# Redesigning a nanobody against a Spo0A homolog

The target was the stage 0 sporulation protein A homolog from Eubacteriales.

Target sequence: MEDSKISVLIADDNKEFCSILNDYLLNQKDIVVTGIAKDGREALQLIQERKPDLVVLDIIMPHLDGLGVLEQLNTLDIEKIPRVIILVRV

Starting nanobody, numbered sequentially: EVQLQASGGGLVQPGGSLRLSCAASGITFSDKISSWYRQAPGKQREVVATILTDGSIKYQDSVEGRFTISRDMAKNTVYLQMNSLKPEDTAVYFCNAFDLVGGYRSYWGQGTQVTVSS

Folding the sequences together gives this model.
């Protein structure tokens, strides 16, 4: 499956964790990281702009928490709804 | 009809403890993400503690080590044990049940006031 990669958005306010996870994912041949969001508001913006296949989502974030992000995804009329992995214990 | 009933708030001195309870009817906590939120005057509502369906727990840094979230499945109730309370913990506290499987829907309880006097 060379003609499509899994696009991933990382949403977490811990910059060190985001850097480590980004580096790990970039070493995977079938994955591309399309963005890193520092809070839930930025995560929603990037989901709409970048249309990732998958979001790695922390719950506890400033401005809009991860559950708030998921709730907003349910109400937005977005073309592509990403799959979500919820982060536990960062 | 879904109802979450939060209770246990009150006025305490700094260093004191309170235990909040949230009893649910119309839903079960066992298949929901359970959280406590708080909102201080003039501030945005923020999540302070979350317990996932698999029992995994996450705390906001400012309360970790002082607050403990737990569930009693038999009573369909979620608790927040708050120890070593500080004036900064003064807020209205809300319980939330989040349906991850059933379409990303939140159910909210009425708030309970916690006041930590300086």
């Amino acid at each position: 499956m060379e003609d499509s990669k899994i696009s991933v958005l990382i949403a977490d306010d811990n910059k060190e964790f985001c850097s480590i996870l980004n580096d790990y994912l970039l070493n995977q041949k079938d994955i591309v990281v399309t963005g890193i969001a520092k809070d839930g508001r930025e995560a929603l913006q990037l989901i709409q702009e970048r249309k990732p296949d998958l979001v790695v989502l922390d719950i506890i974030m400033p401005h809009l928490d991860g559950l708030g992000v998921l709730e907003q995804l349910n109400t937005l009329d977005i073309e592509k709804i990403p799959r979500v992995i919820i982060l536990v214990r960062v | 009809e879904v109802q979450l009933q939060a209770s246990g708030g009150g006025l305490v001195q700094p260093g004191g403890s309170l235990r909040l309870s949230c009893a649910a009817s119309g839903i079960t906590f066992s298949d929901k993400i359970s959280s406590w939120y708080r909102q201080a005057p003039g501030k945005q509502r923020e999540v302070v503690a979350t317990i996932l369906t698999d029992g995994s727990i996450k705390y906001q840094d400012s309360v970790e080590g002082r607050f403990t979230i737990s569930r009693d499945m038999a009573k369909n109730t979620v608790y927040l044990q708050m120890n070593s309370l500080k004036p900064e913990d003064t807020a209205v506290y809300f319980c939330n049940a989040f349906d991850l499987v059933g379409g990303y829907r939140s159910y909210w309880g009425q708030g309970t006031q916690v006041t930590v006097s300086s």

All structures and outcomes described here were computed, and none was measured in an experiment.

## 1. Ser34 and Lys58

The first variant put methionine in place of Ser34, a CDR1 residue without steady target contact, and glutamine in place of Lys58 in CDR2. The lysine formed a salt bridge with the target's Asp58 and lay against its Ile60.

The pair was expected to enhance affinity and became the template. Gln58 gave up the salt bridge, kept Ile60 and hydrogen-bonded to the target's Leu87 backbone, while Met34 made no lasting contact. A neutral amide may suit this partly hydrophobic spot, though either substitution could be responsible.

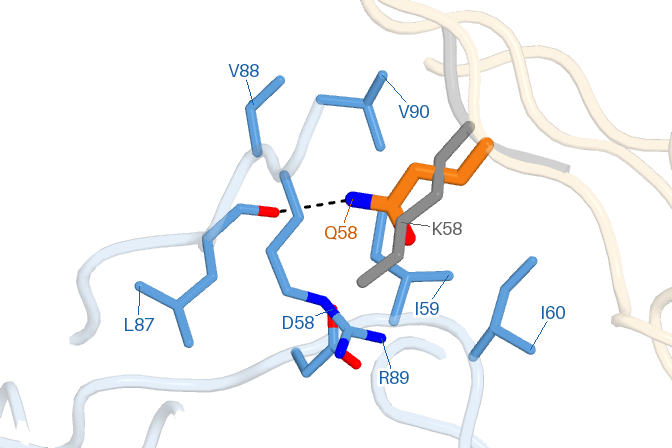
Glutamine (orange) in place of Lys58 (gray), near target residues Asp58, Ile60 and Leu87 (blue). These views use one predicted model apiece and draw its polar contacts as dashes; the text follows the consensus of the predictions, so the two can differ.

## 2. Gly103 and Ser106

In CDR3, asparagine replaced Gly103, whose backbone hydrogen-bonded to the target's Asn74, and alanine replaced Ser106, which bonded to the target's Glu71.

Predicted binding was essentially unchanged, so the template stayed. Asn103 kept the backbone bond, while Ala106 only grazed Glu71, suggesting that the serine's bonds were dispensable here.

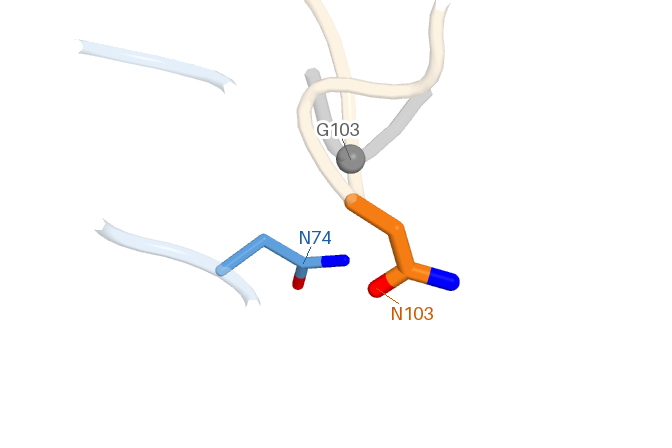
Asparagine in place of Gly103, beside the target's Asn74.

## 3. Gln58 and Tyr104

Lysine returned in place of Gln58, which touched the target's Ile60 and Leu87. Phenylalanine replaced CDR3's Tyr104, which rested on the target's Leu70.

This variant was predicted to bind far more weakly. The salt bridge reappeared and Phe104 touched both Leu70 and Asn74, but the Leu87 bond vanished, as did Ser106's backbone bond to Glu71. Those losses, or the missing tyrosine hydroxyl, may have outweighed the restored charge pair.

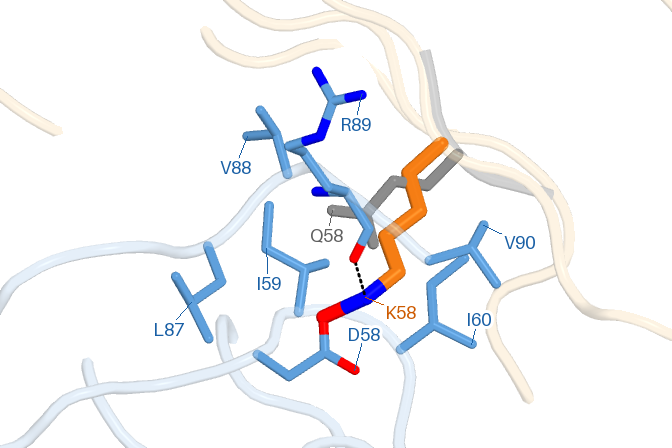
Lysine in place of Gln58, near the target's Asp58, Ile60 and Leu87.

## 4. Lys32 and Gln58

Tyrosine went in place of Lys32, a CDR1 residue with no stable contact, and arginine in place of Gln58, the partner of the target's Ile60 and Leu87.

The predicted effect was negative. Tyr32 found no partner. Arg58 kept glutamine's contacts, reached the target's Val88 and formed a salt bridge with its Asp58, but also approached its Arg89. Repulsion between the arginines may have cancelled those gains.

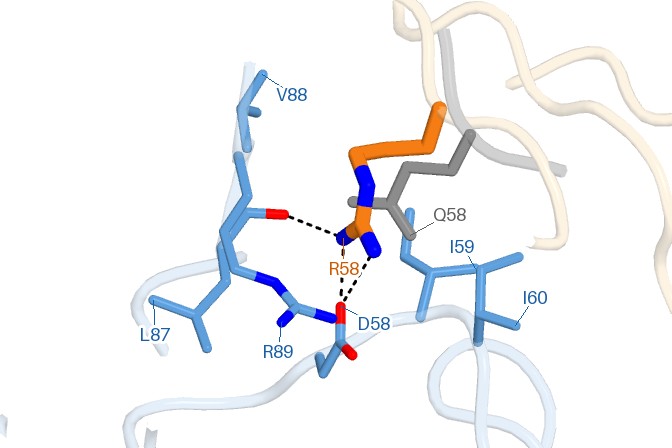
Arginine in place of Gln58, with the target's Asp58, Val88 and Arg89.

## 5. Phe29 and Leu100

This variant carried leucine in place of Phe29, which made no steady contact from CDR1, and phenylalanine in place of Leu100, which reached from CDR3 to the target's Ile86.

The substitutions were predicted to boost binding, and both entered the template. Although Ser106 lost its backbone bond to Glu71, Phe100 spanned the target's Leu70, Val84 and Ile86. The larger ring probably filled this hydrophobic patch between helix and strand better, though Leu29, still without contacts, may have helped indirectly.

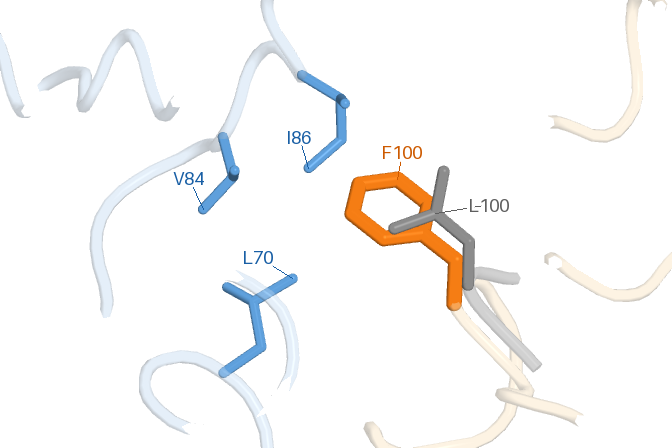
Phenylalanine in place of Leu100, among the target's Leu70, Val84 and Ile86.

## 6. Leu52 and Ser106

Methionine replaced CDR2's Leu52, which sat against the target's Ile59 and Ile86, and aspartate replaced Ser106, the hydrogen-bond partner of the target's Glu71.

The combination was expected to reduce affinity sharply, and no reliable binding arrangement emerged. Aspartate would put one negative charge beside another, while flexible methionine might fit less snugly than leucine.

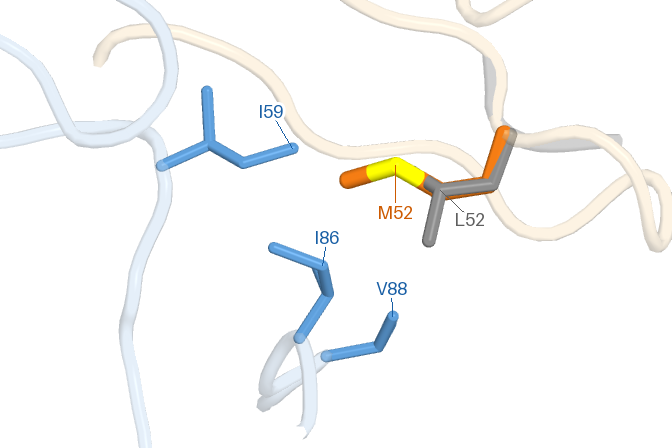
Methionine in place of Leu52, overlaid on the earlier design's pose near the target's Ile59, Ile86 and Val88.

## 7. Phe98 and Gly103

Arginine went in place of Phe98, a CDR3 ring lying on the target's helical Leu67 and Leu70. Serine replaced Gly103, whose backbone bonded to the target's Asn74.

The predicted effect was strongly negative, and the nanobody could not be placed with confidence. Position 103 had already accepted asparagine, so the likelier cause was a charge forced against two leucines.

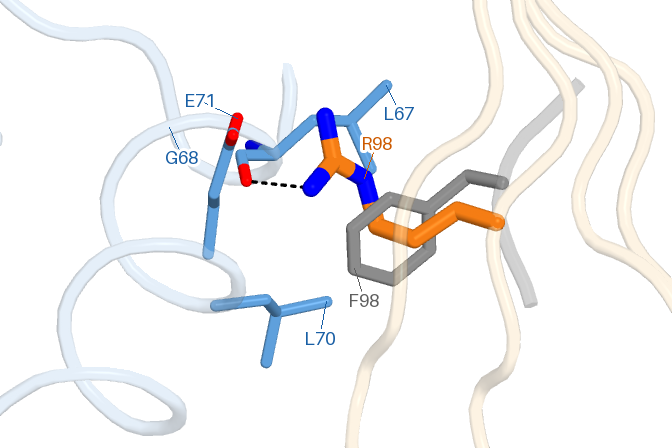
Arginine in place of Phe98, by the target's Leu67, Leu70 and Glu71.

## 8. Thr50 and Phe98

Phenylalanine replaced Thr50, which touched the target's Ile59 from CDR2, and tryptophan replaced Phe98 over the target's Leu67 and Leu70.

Together they were predicted to diminish binding greatly, leaving no dependable model of the complex. Both side chains grew, and either could have crowded a surface that already fitted closely.

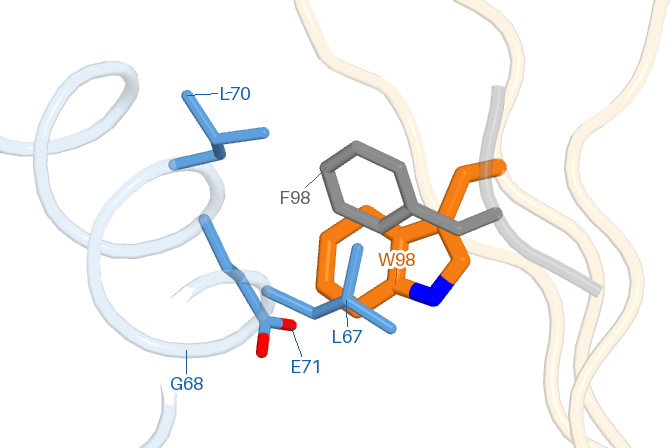
Tryptophan in place of Phe98, by the target's Leu67, Leu70 and Glu71.

## 9. Tyr59 and Phe98

Here valine stood in place of CDR2's Tyr59, which only brushed the target's Ile60, and methionine in place of Phe98, the contact for its Leu67 and Leu70.

The variant was predicted to bind much more weakly. Met98 still touched both leucines and Val59 stayed peripheral. Despite new contacts elsewhere, Phe100 lost Leu70 and Val84, and Gln58 lost a contact with Val88. The rigid ring at 98 may have helped position neighbouring Phe100.

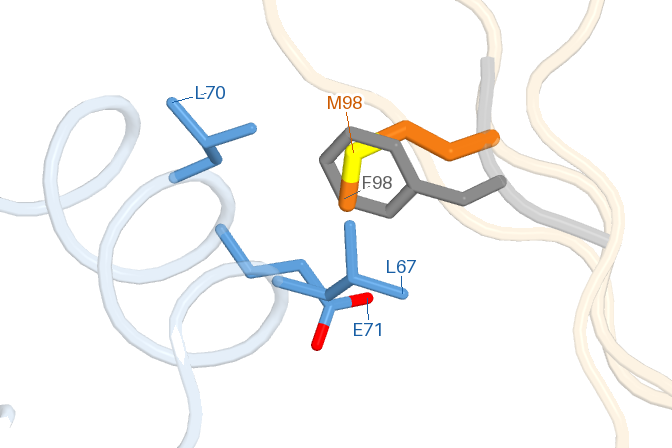
Methionine in place of Phe98, with the target's Leu67, Leu70 and Glu71.

## 10. Leu52 and Tyr104

Methionine in place of Leu52, which contacted the target's Ile59 and Ile86, was paired with phenylalanine in place of Tyr104, which contacted its Leu70.

A large drop in affinity was predicted. Both new residues kept the old partners, but the nanobody's Ser56 and Gln58 lost Val88, and Phe100 lost Val84. Even conservative substitutions may have shifted the fit, though the contacts did not reveal which mattered.

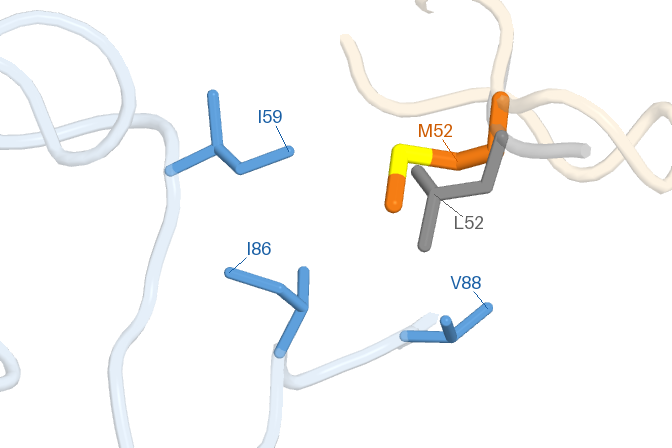
Methionine in place of Leu52, near the target's Ile59, Ile86 and Val88.

## 11. Phe98 and Tyr104

Leucine replaced Phe98, which covered the target's Leu67 and Leu70, and phenylalanine replaced Tyr104, which also touched Leu70.

These substitutions were expected to reduce affinity severely, and no convincing complex formed in the prediction. Both preserved hydrophobicity, so greasiness alone was apparently insufficient along this helix.

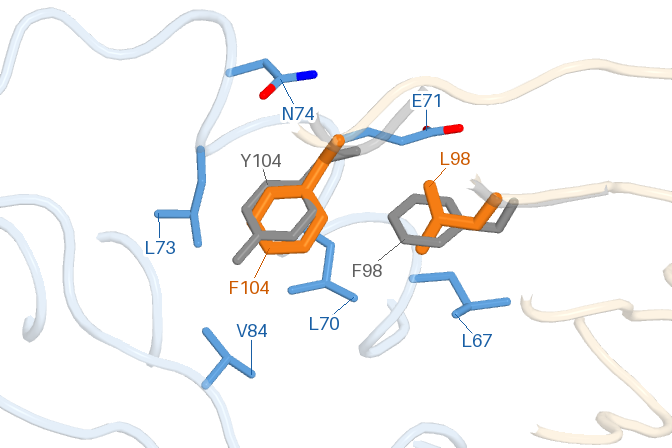
Leucine in place of Phe98 and phenylalanine in place of Tyr104, along the target's Leu67, Leu70 and Asn74.

## 12. Ile33 and Ser106

Aspartate went in place of CDR1's Ile33, which leaned on the target's Leu67, and arginine in place of Ser106, which bonded to its Glu71.

The predicted effect was heavily negative, with the binding position left uncertain. Arginine could in principle pair with Glu71, but its bulk, or the cost of burying aspartate against leucine, may have dominated.

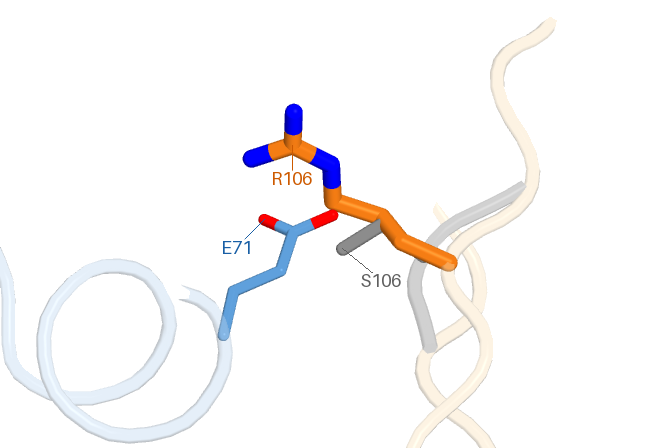
Arginine in place of Ser106, overlaid on the earlier design's pose beside the target's Glu71.

## 13. Leu52 and Tyr59

Isoleucine replaced Leu52, which lay against the target's Ile59 and Ile86, and phenylalanine replaced Tyr59, which skimmed its Ile60.

This variant was predicted to bind more tightly and became the template. Ile52 rested on Val88 instead, a contact Gln58 gave up, while Phe59 remained marginal. Phe98 now reached Glu71, and Ser106 regained its backbone bond there. Isoleucine's branched shape may have let the nanobody settle better, though the two substitutions were not separated.

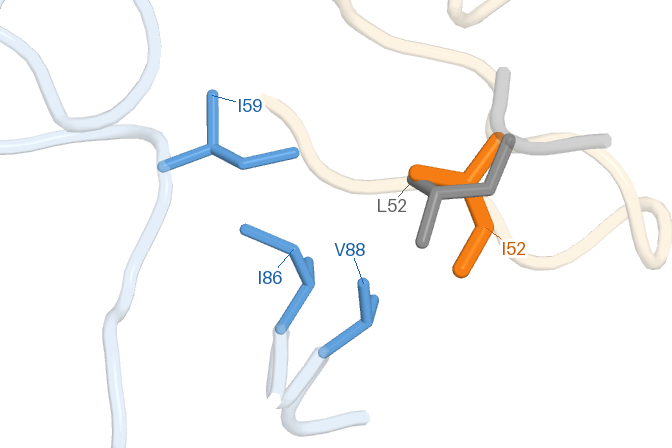
Isoleucine in place of Leu52, near the target's Ile59, Ile86 and Val88.

## 14. Ile33 and Phe100

Threonine replaced Ile33, which touched the target's Leu67, and asparagine replaced Phe100, which covered its Leu70, Val84 and Ile86.

The pair was predicted to diminish binding drastically, and no trustworthy pose remained. Smaller, polar side chains probably left both hydrophobic patches poorly covered.

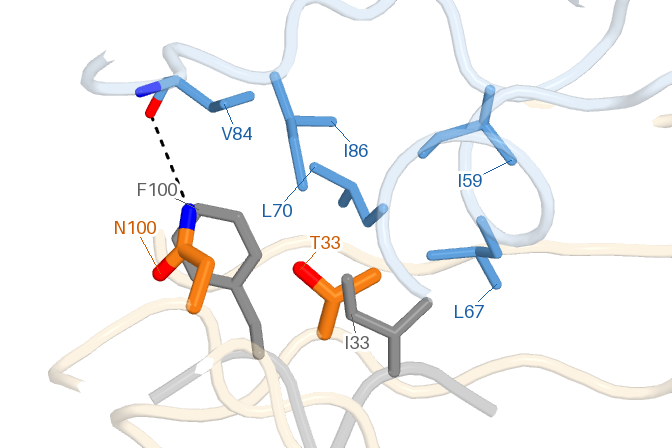
Threonine in place of Ile33 and asparagine in place of Phe100, with the target's Leu67, Leu70, Val84 and Ile86.

## 15. Ile52 and Gly103

Proline went in place of Ile52, the partner of the target's Val88, and isoleucine in place of Gly103, by now only lightly touching its Asn74.

Much weaker binding was predicted. Pro52 merely grazed the target's Ile59, Ile103 added no firm contact, and Phe100 lost Leu70 and Val84. Proline's short reach or either residue's backbone constraints may have disturbed the loops.

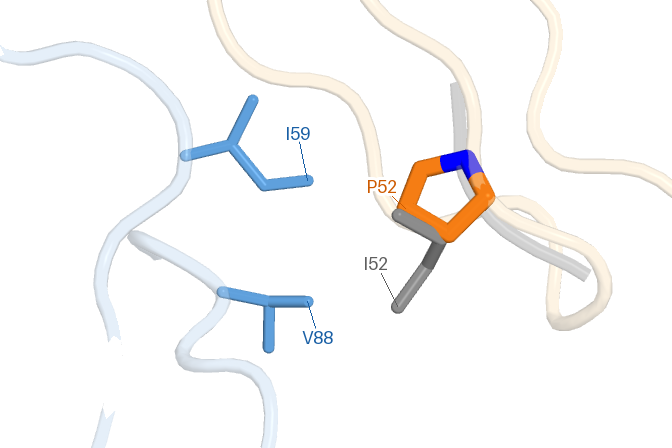
Proline in place of Ile52, near the target's Ile59 and Val88.

## 16. Ile52 and Gln58

Leucine returned in place of Ile52, which touched the target's Val88. Tyrosine replaced Gln58, which in this template hydrogen-bonded to the target's Asp58 and lay against its Ile60.

The variant was expected to have far lower affinity, and its placement was unresolved. Earlier templates had accommodated leucine, so the bulky tyrosine was the likelier problem.

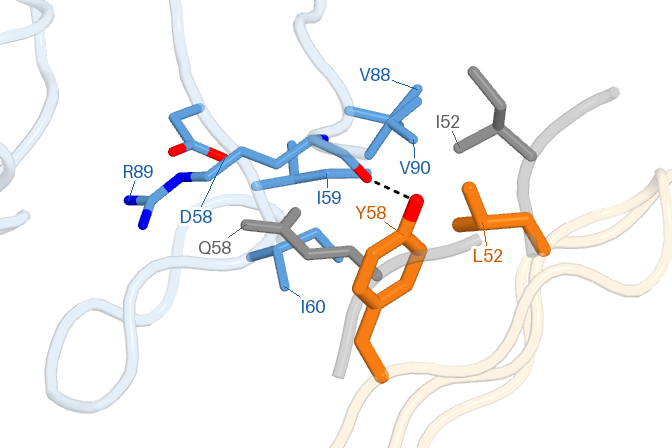
Leucine in place of Ile52 and tyrosine in place of Gln58, with the target's Asp58, Ile60 and Val88.

## 17. Phe59 and Ser106

Lysine replaced both Phe59, in faint contact with the target's Ile60, and Ser106, hydrogen-bonded to its Glu71.

The predicted effect was markedly negative. Lys59 stayed peripheral, while Lys106 lay against Leu67 and Glu71 and kept the backbone bond without forming a salt bridge. Phe98 lost Glu71 and Phe100 lost Val84, so the long side chain may have displaced CDR3.

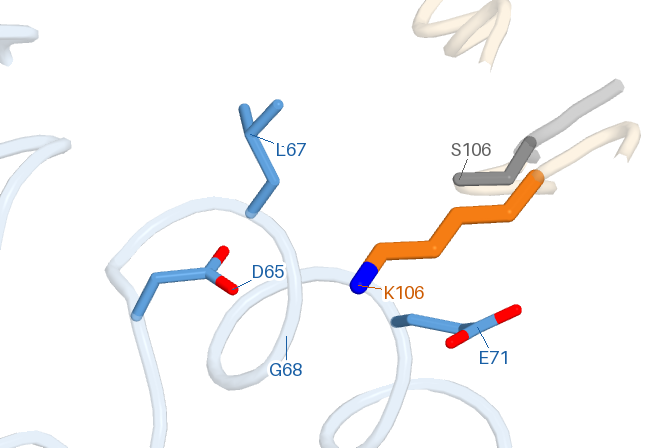
Lysine in place of Ser106, near the target's Leu67 and Glu71.

## What the predictions favor

Variant 13 was the best overall, carrying Leu29, Met34, Ile52, Gln58, Phe59 and Phe100. It was predicted to bind far more tightly than the starting nanobody, with moderate confidence in the modelled interface.

Final sequence: EVQLQASGGGLVQPGGSLRLSCAASGITLSDKIMSWYRQAPGKQREVVATIITDGSIQFQDSVEGRFTISRDMAKNTVYLQMNSLKPEDTAVYFCNAFDFVGGYRSYWGQGTQVTVSS

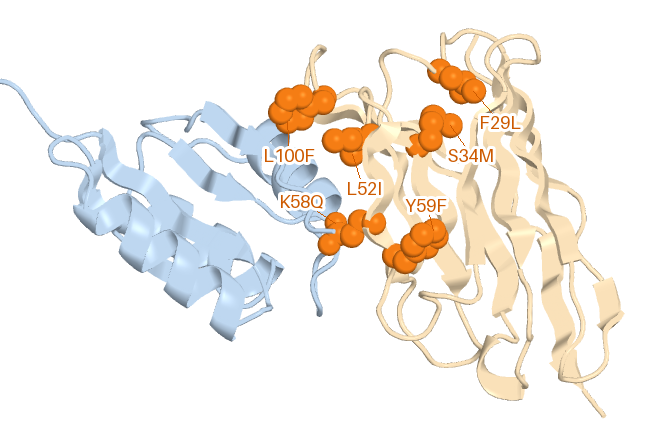
The final complex, with the target pale blue, the nanobody pale orange and side chains differing from the start as orange spheres.

The predictions favored well-fitted hydrophobic cover for the target's Leu67, Leu70, Val84 and Ile86, supplied by the nanobody's Ile33, Phe98, Phe100 and Tyr104. Every variant that altered Ile33, Phe98 or Tyr104 fared much worse, though always alongside another substitution.

Along the target's loops, they favored isoleucine at nanobody position 52 against Val88, and neutral glutamine at 58 beside the target's Asp58 and Ile60. Thr50 and Ser56 added contacts there, while framework residues Tyr37 and Val47, never varied, met the target's Asp65.

Position 106 did best with a small, uncharged side chain, despite facing Glu71. The predictions argued against adding charge at 58 or 106, placing polar groups on the hydrophobic patches, and introducing large rings at 50 or 58.